Tuning a miniature binder against the ribonuclease VapC

A protein surface that mixes oily and charged side chains poses a double problem. A binder has to cover the nonpolar groups closely while leaving nearby charges either paired or exposed to water. This site on the ribonuclease VapC from Solirubrobacterales was such a surface, with phenylalanines, leucines and isoleucines lying among arginines and acidic residues. All structures and outcomes described here were computed, and none was measured in an experiment.

Target sequence: MGVALLDSSVVIAFLNGDDALHRAADRTVREVAREHGLAVSAVTIAEVLTGAKLGHHDETIMRRFLSEIVGARFPVEEQVAERAAELRAANRALRTPDALILATGDLHADVVVTGDAGWAKVRDVGCAIVAIDG

Starting binder, 92 residues: MTKEEYKELFEKKNKEFKELVEEFNKIPKGKPEEKKKVIEDMKNIVIDMQIIYGLLADSKDDEAYIKKMKAIIELNEKKIEELEKLLEKENQ

In the starting model, the binder's second helix made most of the contacts, running from the target's Ile61 and Arg64 across Phe65 and Ile69 to Phe14. Each mutant was made from the working design, meaning the best binder so far, and compared with it.

The first mutant was E5Q/K13A/L55S. In the binder's first helix, Glu5 grazed the target's Met1, and Lys13 formed a salt bridge with the target's Glu68 while lying near the like charge of Arg64. Leu55, in the second helix, rested on the target's Phe14. The mutant was expected to be a much weaker binder, and no reliable complex could be modelled. Losing both a charge pair and a nonpolar contact was a plausible cause, though the mutations could not be judged separately.

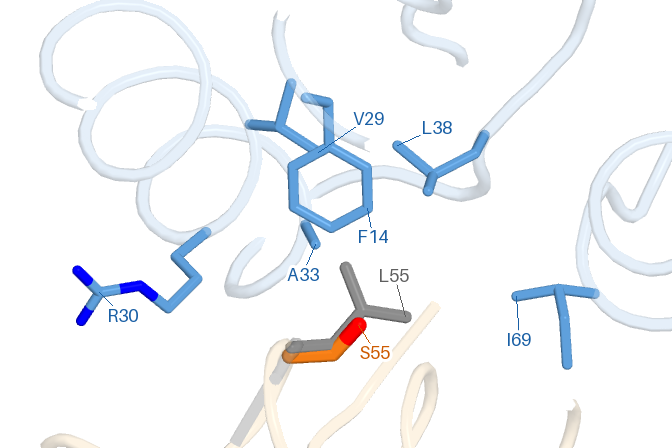
L55S, laid onto the earlier design's pose near the target's Phe14, Val29 and Leu38, with the old side chain gray, the new one orange and target residues blue. Throughout, dashed lines are the polar contacts of just the one model drawn; a bond that most other predictions lack is treated as absent in the text.

N44H changed a second-helix asparagine that lay against the target's Arg64. It outperformed the starting binder in silico and became the working design. His44 hydrogen-bonded to the target's Asp58 and packed against Thr60 and Ile61, suggesting that a ring with polar nitrogens suited this partly polar spot. Other contacts shifted too and may have contributed. The binder's Met1 and Tyr6 reached the target's Ile69, with Tyr6 hydrogen-bonding to its backbone, while a few contacts were lost, including that of the binder's Leu55 with the target's Phe14.

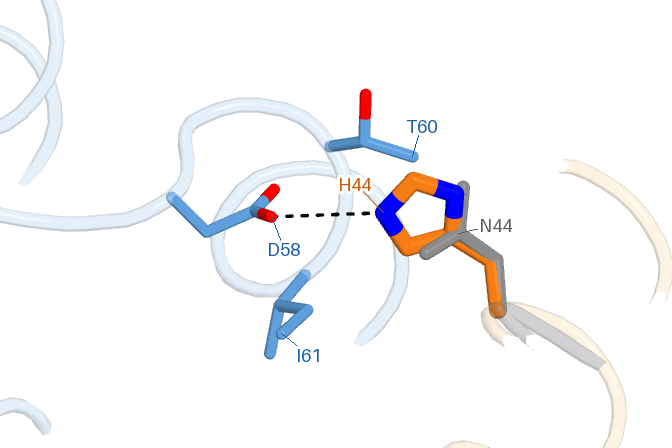
N44H beside the target's Asp58, Thr60 and Ile61, with the old binder laid onto the new pose.

L55I altered the binder's Leu55, which now leaned on the target's Leu38. This mutant ranked far worse. Ile55 touched the target's Phe14 instead. Because the two side chains are isomers, shape was the likely issue: isoleucine branches closer to the backbone and may have fitted the surface less well.

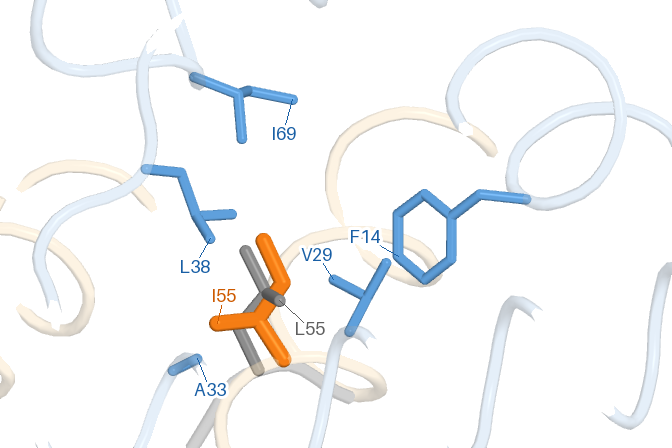
L55I among the target's Phe14, Val29, Ala33, Leu38 and Ile69.

L55F put an aromatic ring in place of the same leucine and its contact with the target's Leu38. The change was predicted to be harmful. Phe55 reached the target's Phe14, Val29, Ala33, Leu38 and Ile69, but the binder's Tyr6 lost its packing and hydrogen bond with Ile69. Wider contact at one position may have come at the expense of fit elsewhere.

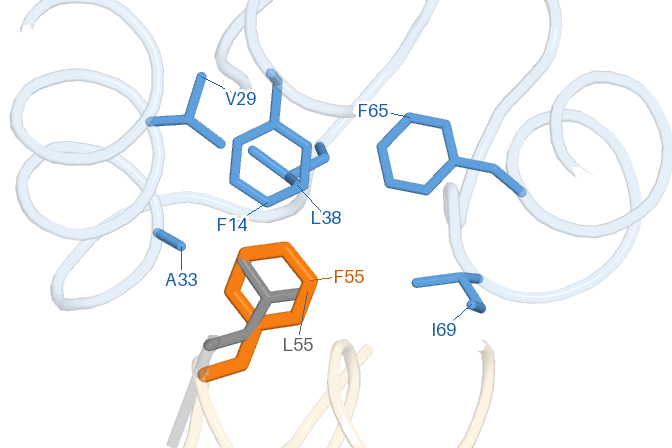
L55F with the target's Phe14, Val29, Ala33, Leu38, Phe65 and Ile69.

M1I changed the binder's N-terminal methionine, which lay on the target's Ile69 and Gly71. It underperformed by a wide margin in silico. Ile1 kept the same partners, although the binder's Leu9 came away from the target's Ile69. The contacts did little to explain so large a drop.

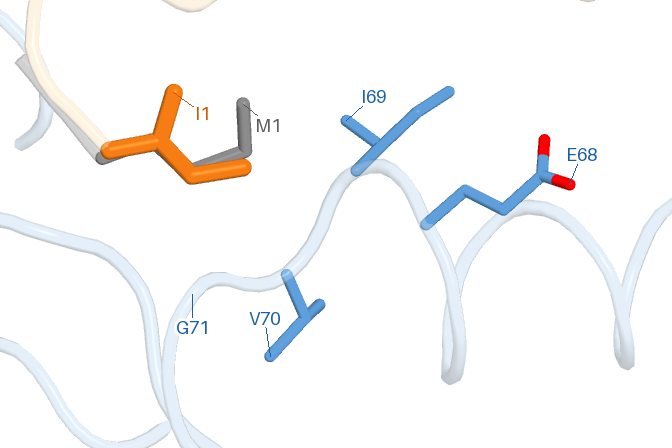
M1I near the target's Glu68, Ile69, Val70 and Gly71.

D58Y replaced a loop aspartate of the binder that formed salt bridges with the target's Arg30 and Arg34. The mutant was expected to be a weaker binder. Tyr58 packed against both arginines, but a neutral ring probably could not make up for the lost charge attraction.

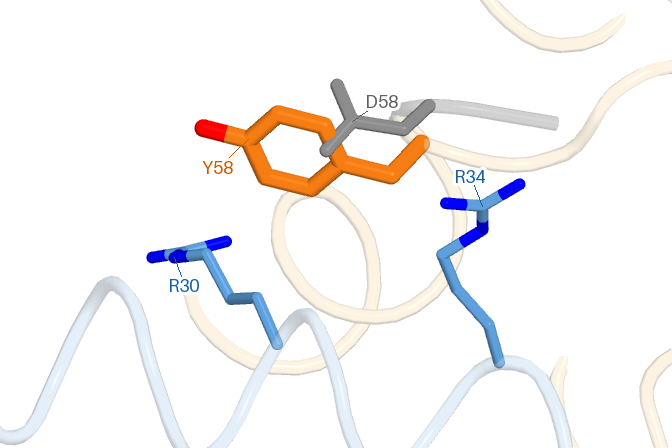
D58Y beside the target's Arg30 and Arg34.

M1Y/L9H/D48A touched both helices and the N-terminus. The binder's Met1 had contacted the target's Ile69 and Gly71, and its Leu9 had contacted Ile69. Its Asp48 had paired with the target's Arg64, close to the like-charged Glu68. The combination ranked far worse and gave no trustworthy pose. Disturbing the nonpolar cover of the target's Ile69 while removing a salt bridge may have been too much, but no single mutation could be blamed.

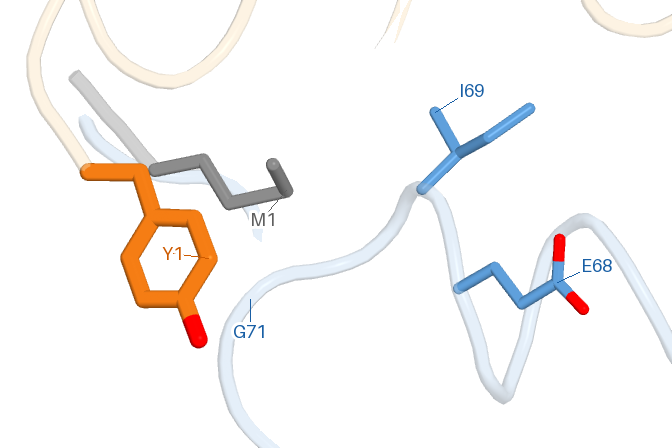
M1Y, laid onto the earlier design's pose near the target's Glu68, Ile69 and Gly71.

G54V added a side chain in the second helix, where the binder's Gly54 had a backbone hydrogen bond to the target's Arg30. It was predicted to be harmless but no improvement, so glycine stayed. Val54 packed on the target's Phe14 and Arg30, and the binder's Leu55 regained Phe14. Meanwhile the binder's His44 lost its hydrogen bond to the target's Asp58 and its contact with Ile61. The gains and losses apparently cancelled.

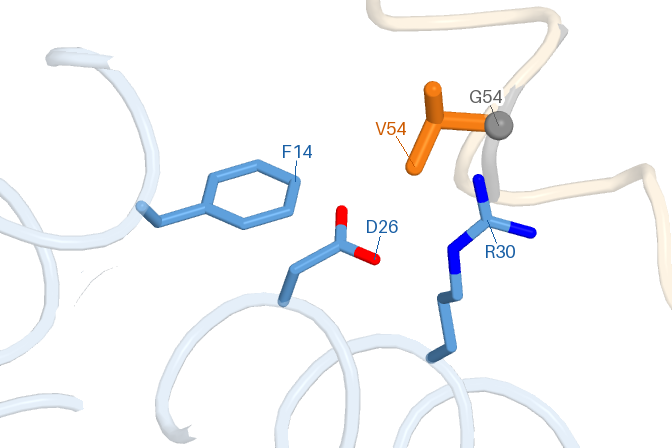
G54V near the target's Phe14, Asp26 and Arg30.

E40Q/I45V/D48I changed three residues of the binder's second helix. Glu40 had no lasting contact with the target, Ile45 only brushed the target's Arg64, and Asp48 formed its salt bridge with Arg64 near Glu68. The mutant was expected to be a stronger binder, and all three mutations entered the working design.

Gln40 and Val45 remained as peripheral as their predecessors, whereas Ile48 packed on the target's Arg64 and Ile69. The binder's Glu16 took over the pairing with Arg64, its Leu9 moved from the target's Ile69 to Glu68, and its Leu55 loosened from the target's Leu38. Trading an acid near Glu68 for a nonpolar group, with Arg64 still paired, was a plausible source of the gain, although D48I was never tested alone.

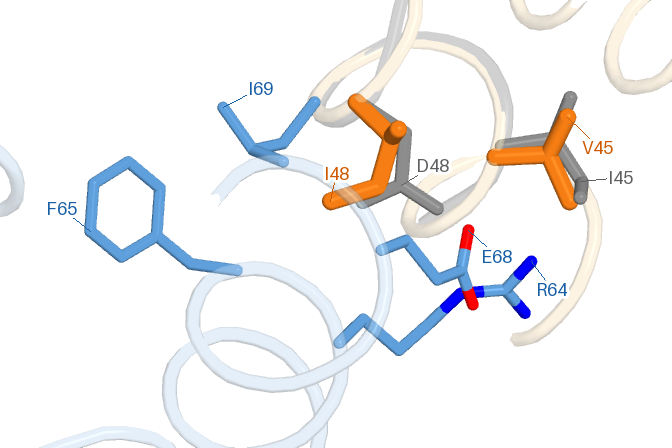
D48I and I45V with the target's Arg64, Phe65, Glu68 and Ile69.

L9F enlarged the first-helix leucine that now rested on the target's Glu68. The prediction was that this would be very harmful. Phe9 touched both Glu68 and Ile69 of the target, but the binder's Tyr6 lost its hold on Ile69, including the hydrogen bond. The ring may have crowded out its neighbor.

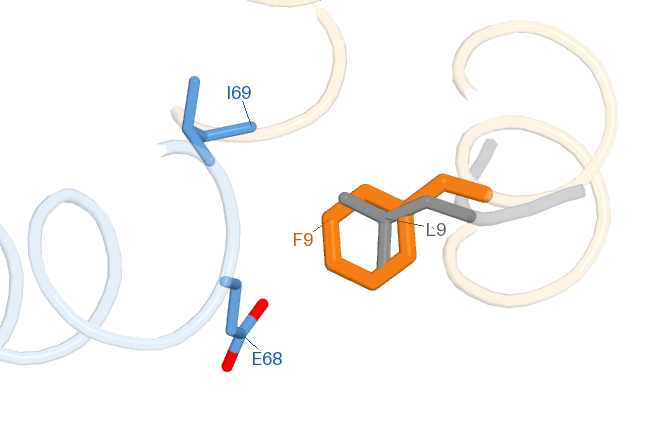
L9F beside the target's Glu68 and Ile69.

I48Y replaced the binder isoleucine that packed on the target's Arg64 and Ile69. This mutant ranked far worse, and its placement on the target was uncertain. A long ring with a polar tip was perhaps too bulky for the space isoleucine had filled.

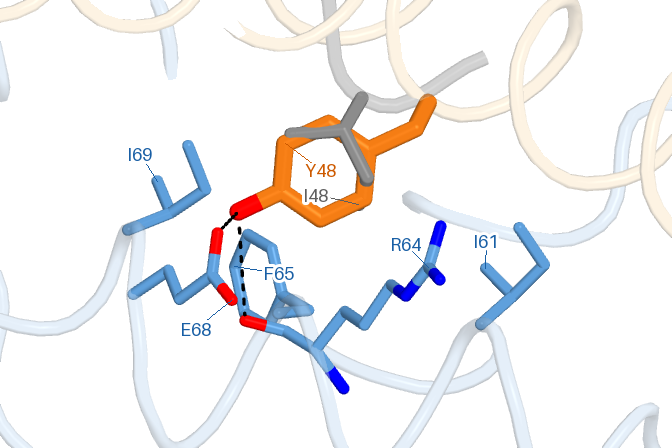
I48Y with the target's Ile61, Arg64, Phe65, Glu68 and Ile69.

K13M/I51F/I52W removed a charge and added two rings. The binder's Lys13 had paired with the target's Glu68, its Ile51 had nestled against the target's Phe14, Leu15, Phe65 and Ile69, and its Ile52 had touched Ile69. In silico, the mutant underperformed badly. The pose shifted, with Met13 making only glancing contact and Phe51 moving toward the target's Arg30, Ala33 and Leu38. Trp52 stayed on the target's Ile69, but the binder's Met1 and Tyr6 left it. Both the added bulk and the missing salt bridge could have contributed.

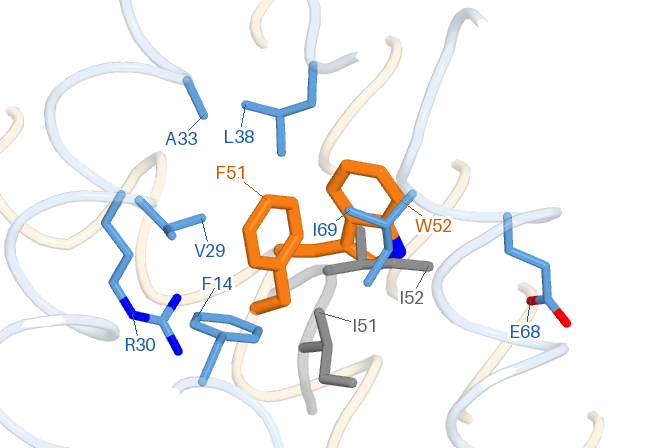
I51F and I52W with the target's Phe14, Arg30, Ala33, Leu38 and Ile69.

I51F was also made alone, changing only the binder residue that spanned the target's Phe14, Leu15, Phe65 and Ile69. It was expected to be a much weaker binder. Phe51 kept the other partners but lost Ile69, which suggested that a flat ring could not fill this hollow as isoleucine did.

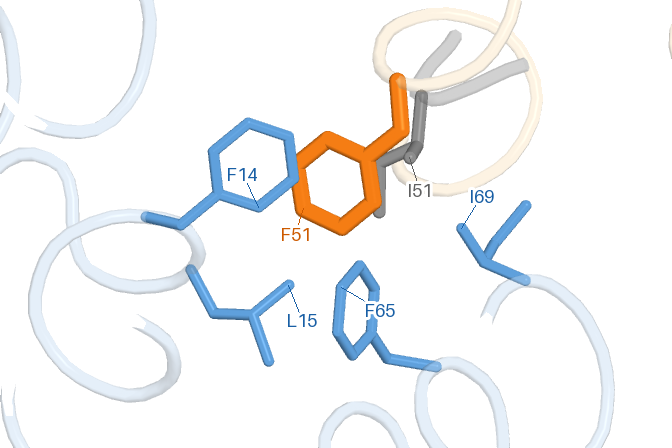
I51F among the target's Phe14, Leu15, Phe65 and Ile69.

V45T/I51V/L55M made modest changes along the second helix. The binder's Val45 had skimmed the target's Arg64, its Ile51 had occupied the same hollow, and its Leu55 had lightly touched the target's Phe14, Val29, Ala33, Leu38 and Ile69. Together the mutations were predicted to be very harmful. Thr45 hydrogen-bonded to the target's Arg64 and Met55 packed on Phe14, but the shorter Val51 no longer reached Leu15. The binder's Tyr6 and Leu9 also lost their contacts. An underfilled hollow was one possible cause among several.

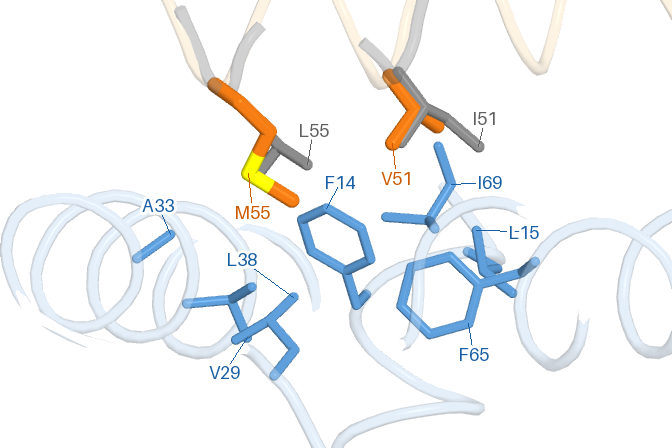
I51V and L55M with the target's Phe14, Leu15, Leu38, Phe65 and Ile69.

I51W placed the largest side chain where the binder's isoleucine met the target's Phe14, Leu15, Phe65 and Ile69. It ranked far worse. Trp51 kept Phe14 and Ile69 but lay toward the target's Val29, Arg30 and Leu38, abandoning Leu15 and Phe65. With larger and smaller replacements all faring poorly, this position seemed to depend on isoleucine's particular shape.

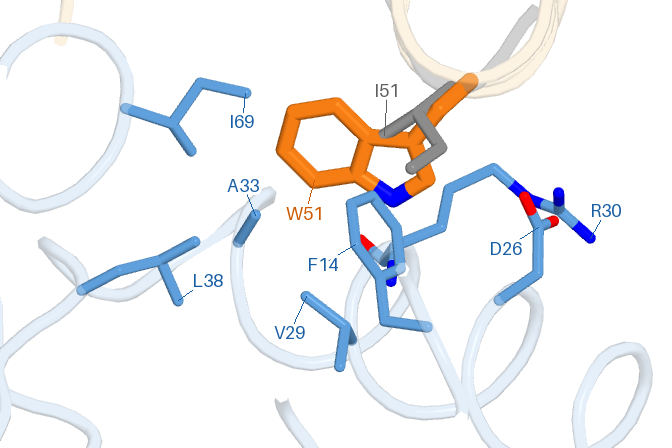
I51W near the target's Phe14, Val29, Arg30, Leu38 and Ile69, with the old binder laid onto the new pose.

L55K introduced a positive charge where the binder's leucine grazed the nonpolar patch around the target's Phe14 and Leu38. The mutant underperformed severely in silico, with no dependable pose. Even a loosely packed position can be too sheltered from water for a charge, and the target's nearby Arg30 may have added repulsion.

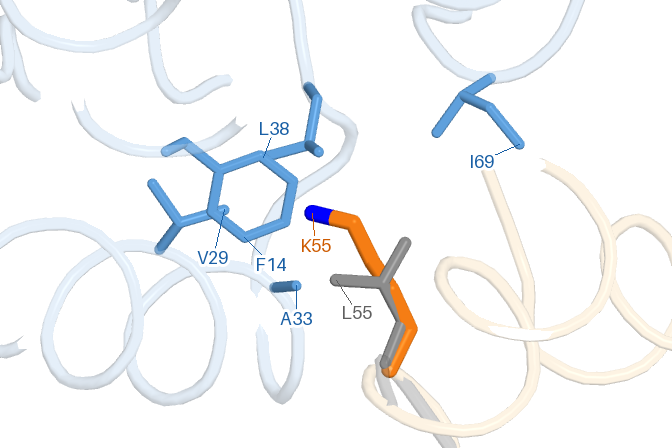
L55K, laid onto the earlier design's pose near the target's Phe14, Val29, Ala33, Leu38 and Ile69.

E16D/I47L/L55D altered the binder's Glu16, which paired with the target's Arg64, its Ile47, which packed on the target's Ile61, and its Leu55 on the nonpolar patch. It was expected to be a far weaker binder and could not be placed with confidence. An acid facing nonpolar residues was a likely liability, as lysine had been, though the shortened residue 16 and reshaped residue 47 could also have mattered.

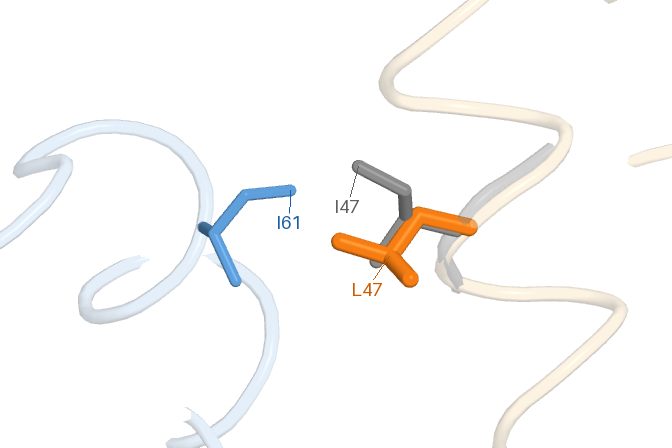
I47L, laid onto the earlier design's pose beside the target's Ile61.

The best design overall carried E40Q/N44H/I45V/D48I. It ranked far better than the starting binder, and its interface was predicted with confidence.

Final binder: MTKEEYKELFEKKNKEFKELVEEFNKIPKGKPEEKKKVIQDMKHVVIIMQIIYGLLADSKDDEAYIKKMKAIIELNEKKIEELEKLLEKENQ

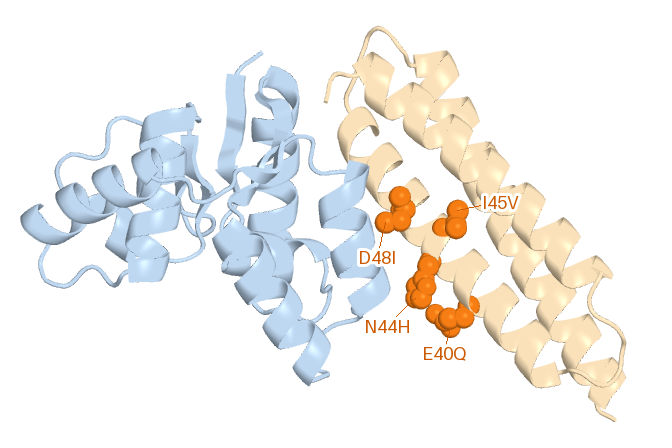
The whole final complex, with the target pale blue, the binder pale orange and the side chains that differ from the start as orange spheres.

For this target, the predictions favored a core of closely fitted aliphatic side chains. The binder's Ile51 sat against the target's Phe14, Leu15, Phe65 and Ile69, with Ile48 and Ile52 also covering Ile69 and Ile47 meeting Ile61. Leucine was preferred at binder position 55 despite its light contacts. The binder's Met1, Tyr6 and Leu9 lay along the target's Glu68 and Ile69, and several poorer mutants lost the Tyr6 hydrogen bond there.

Around that core, the models favored matched polar groups: histidine at binder position 44 for the target's Asp58, an acid at binder position 58 for the target's Arg34, and the binder's Glu16 and Lys13 opposite the target's Arg64 and Glu68. They disfavored aromatic rings at binder positions 9, 48, 51 and 55, a charge at 55, and isoleucine in place of the binder's Met1. Reaching more target residues often brought no predicted benefit when established contacts were lost in exchange.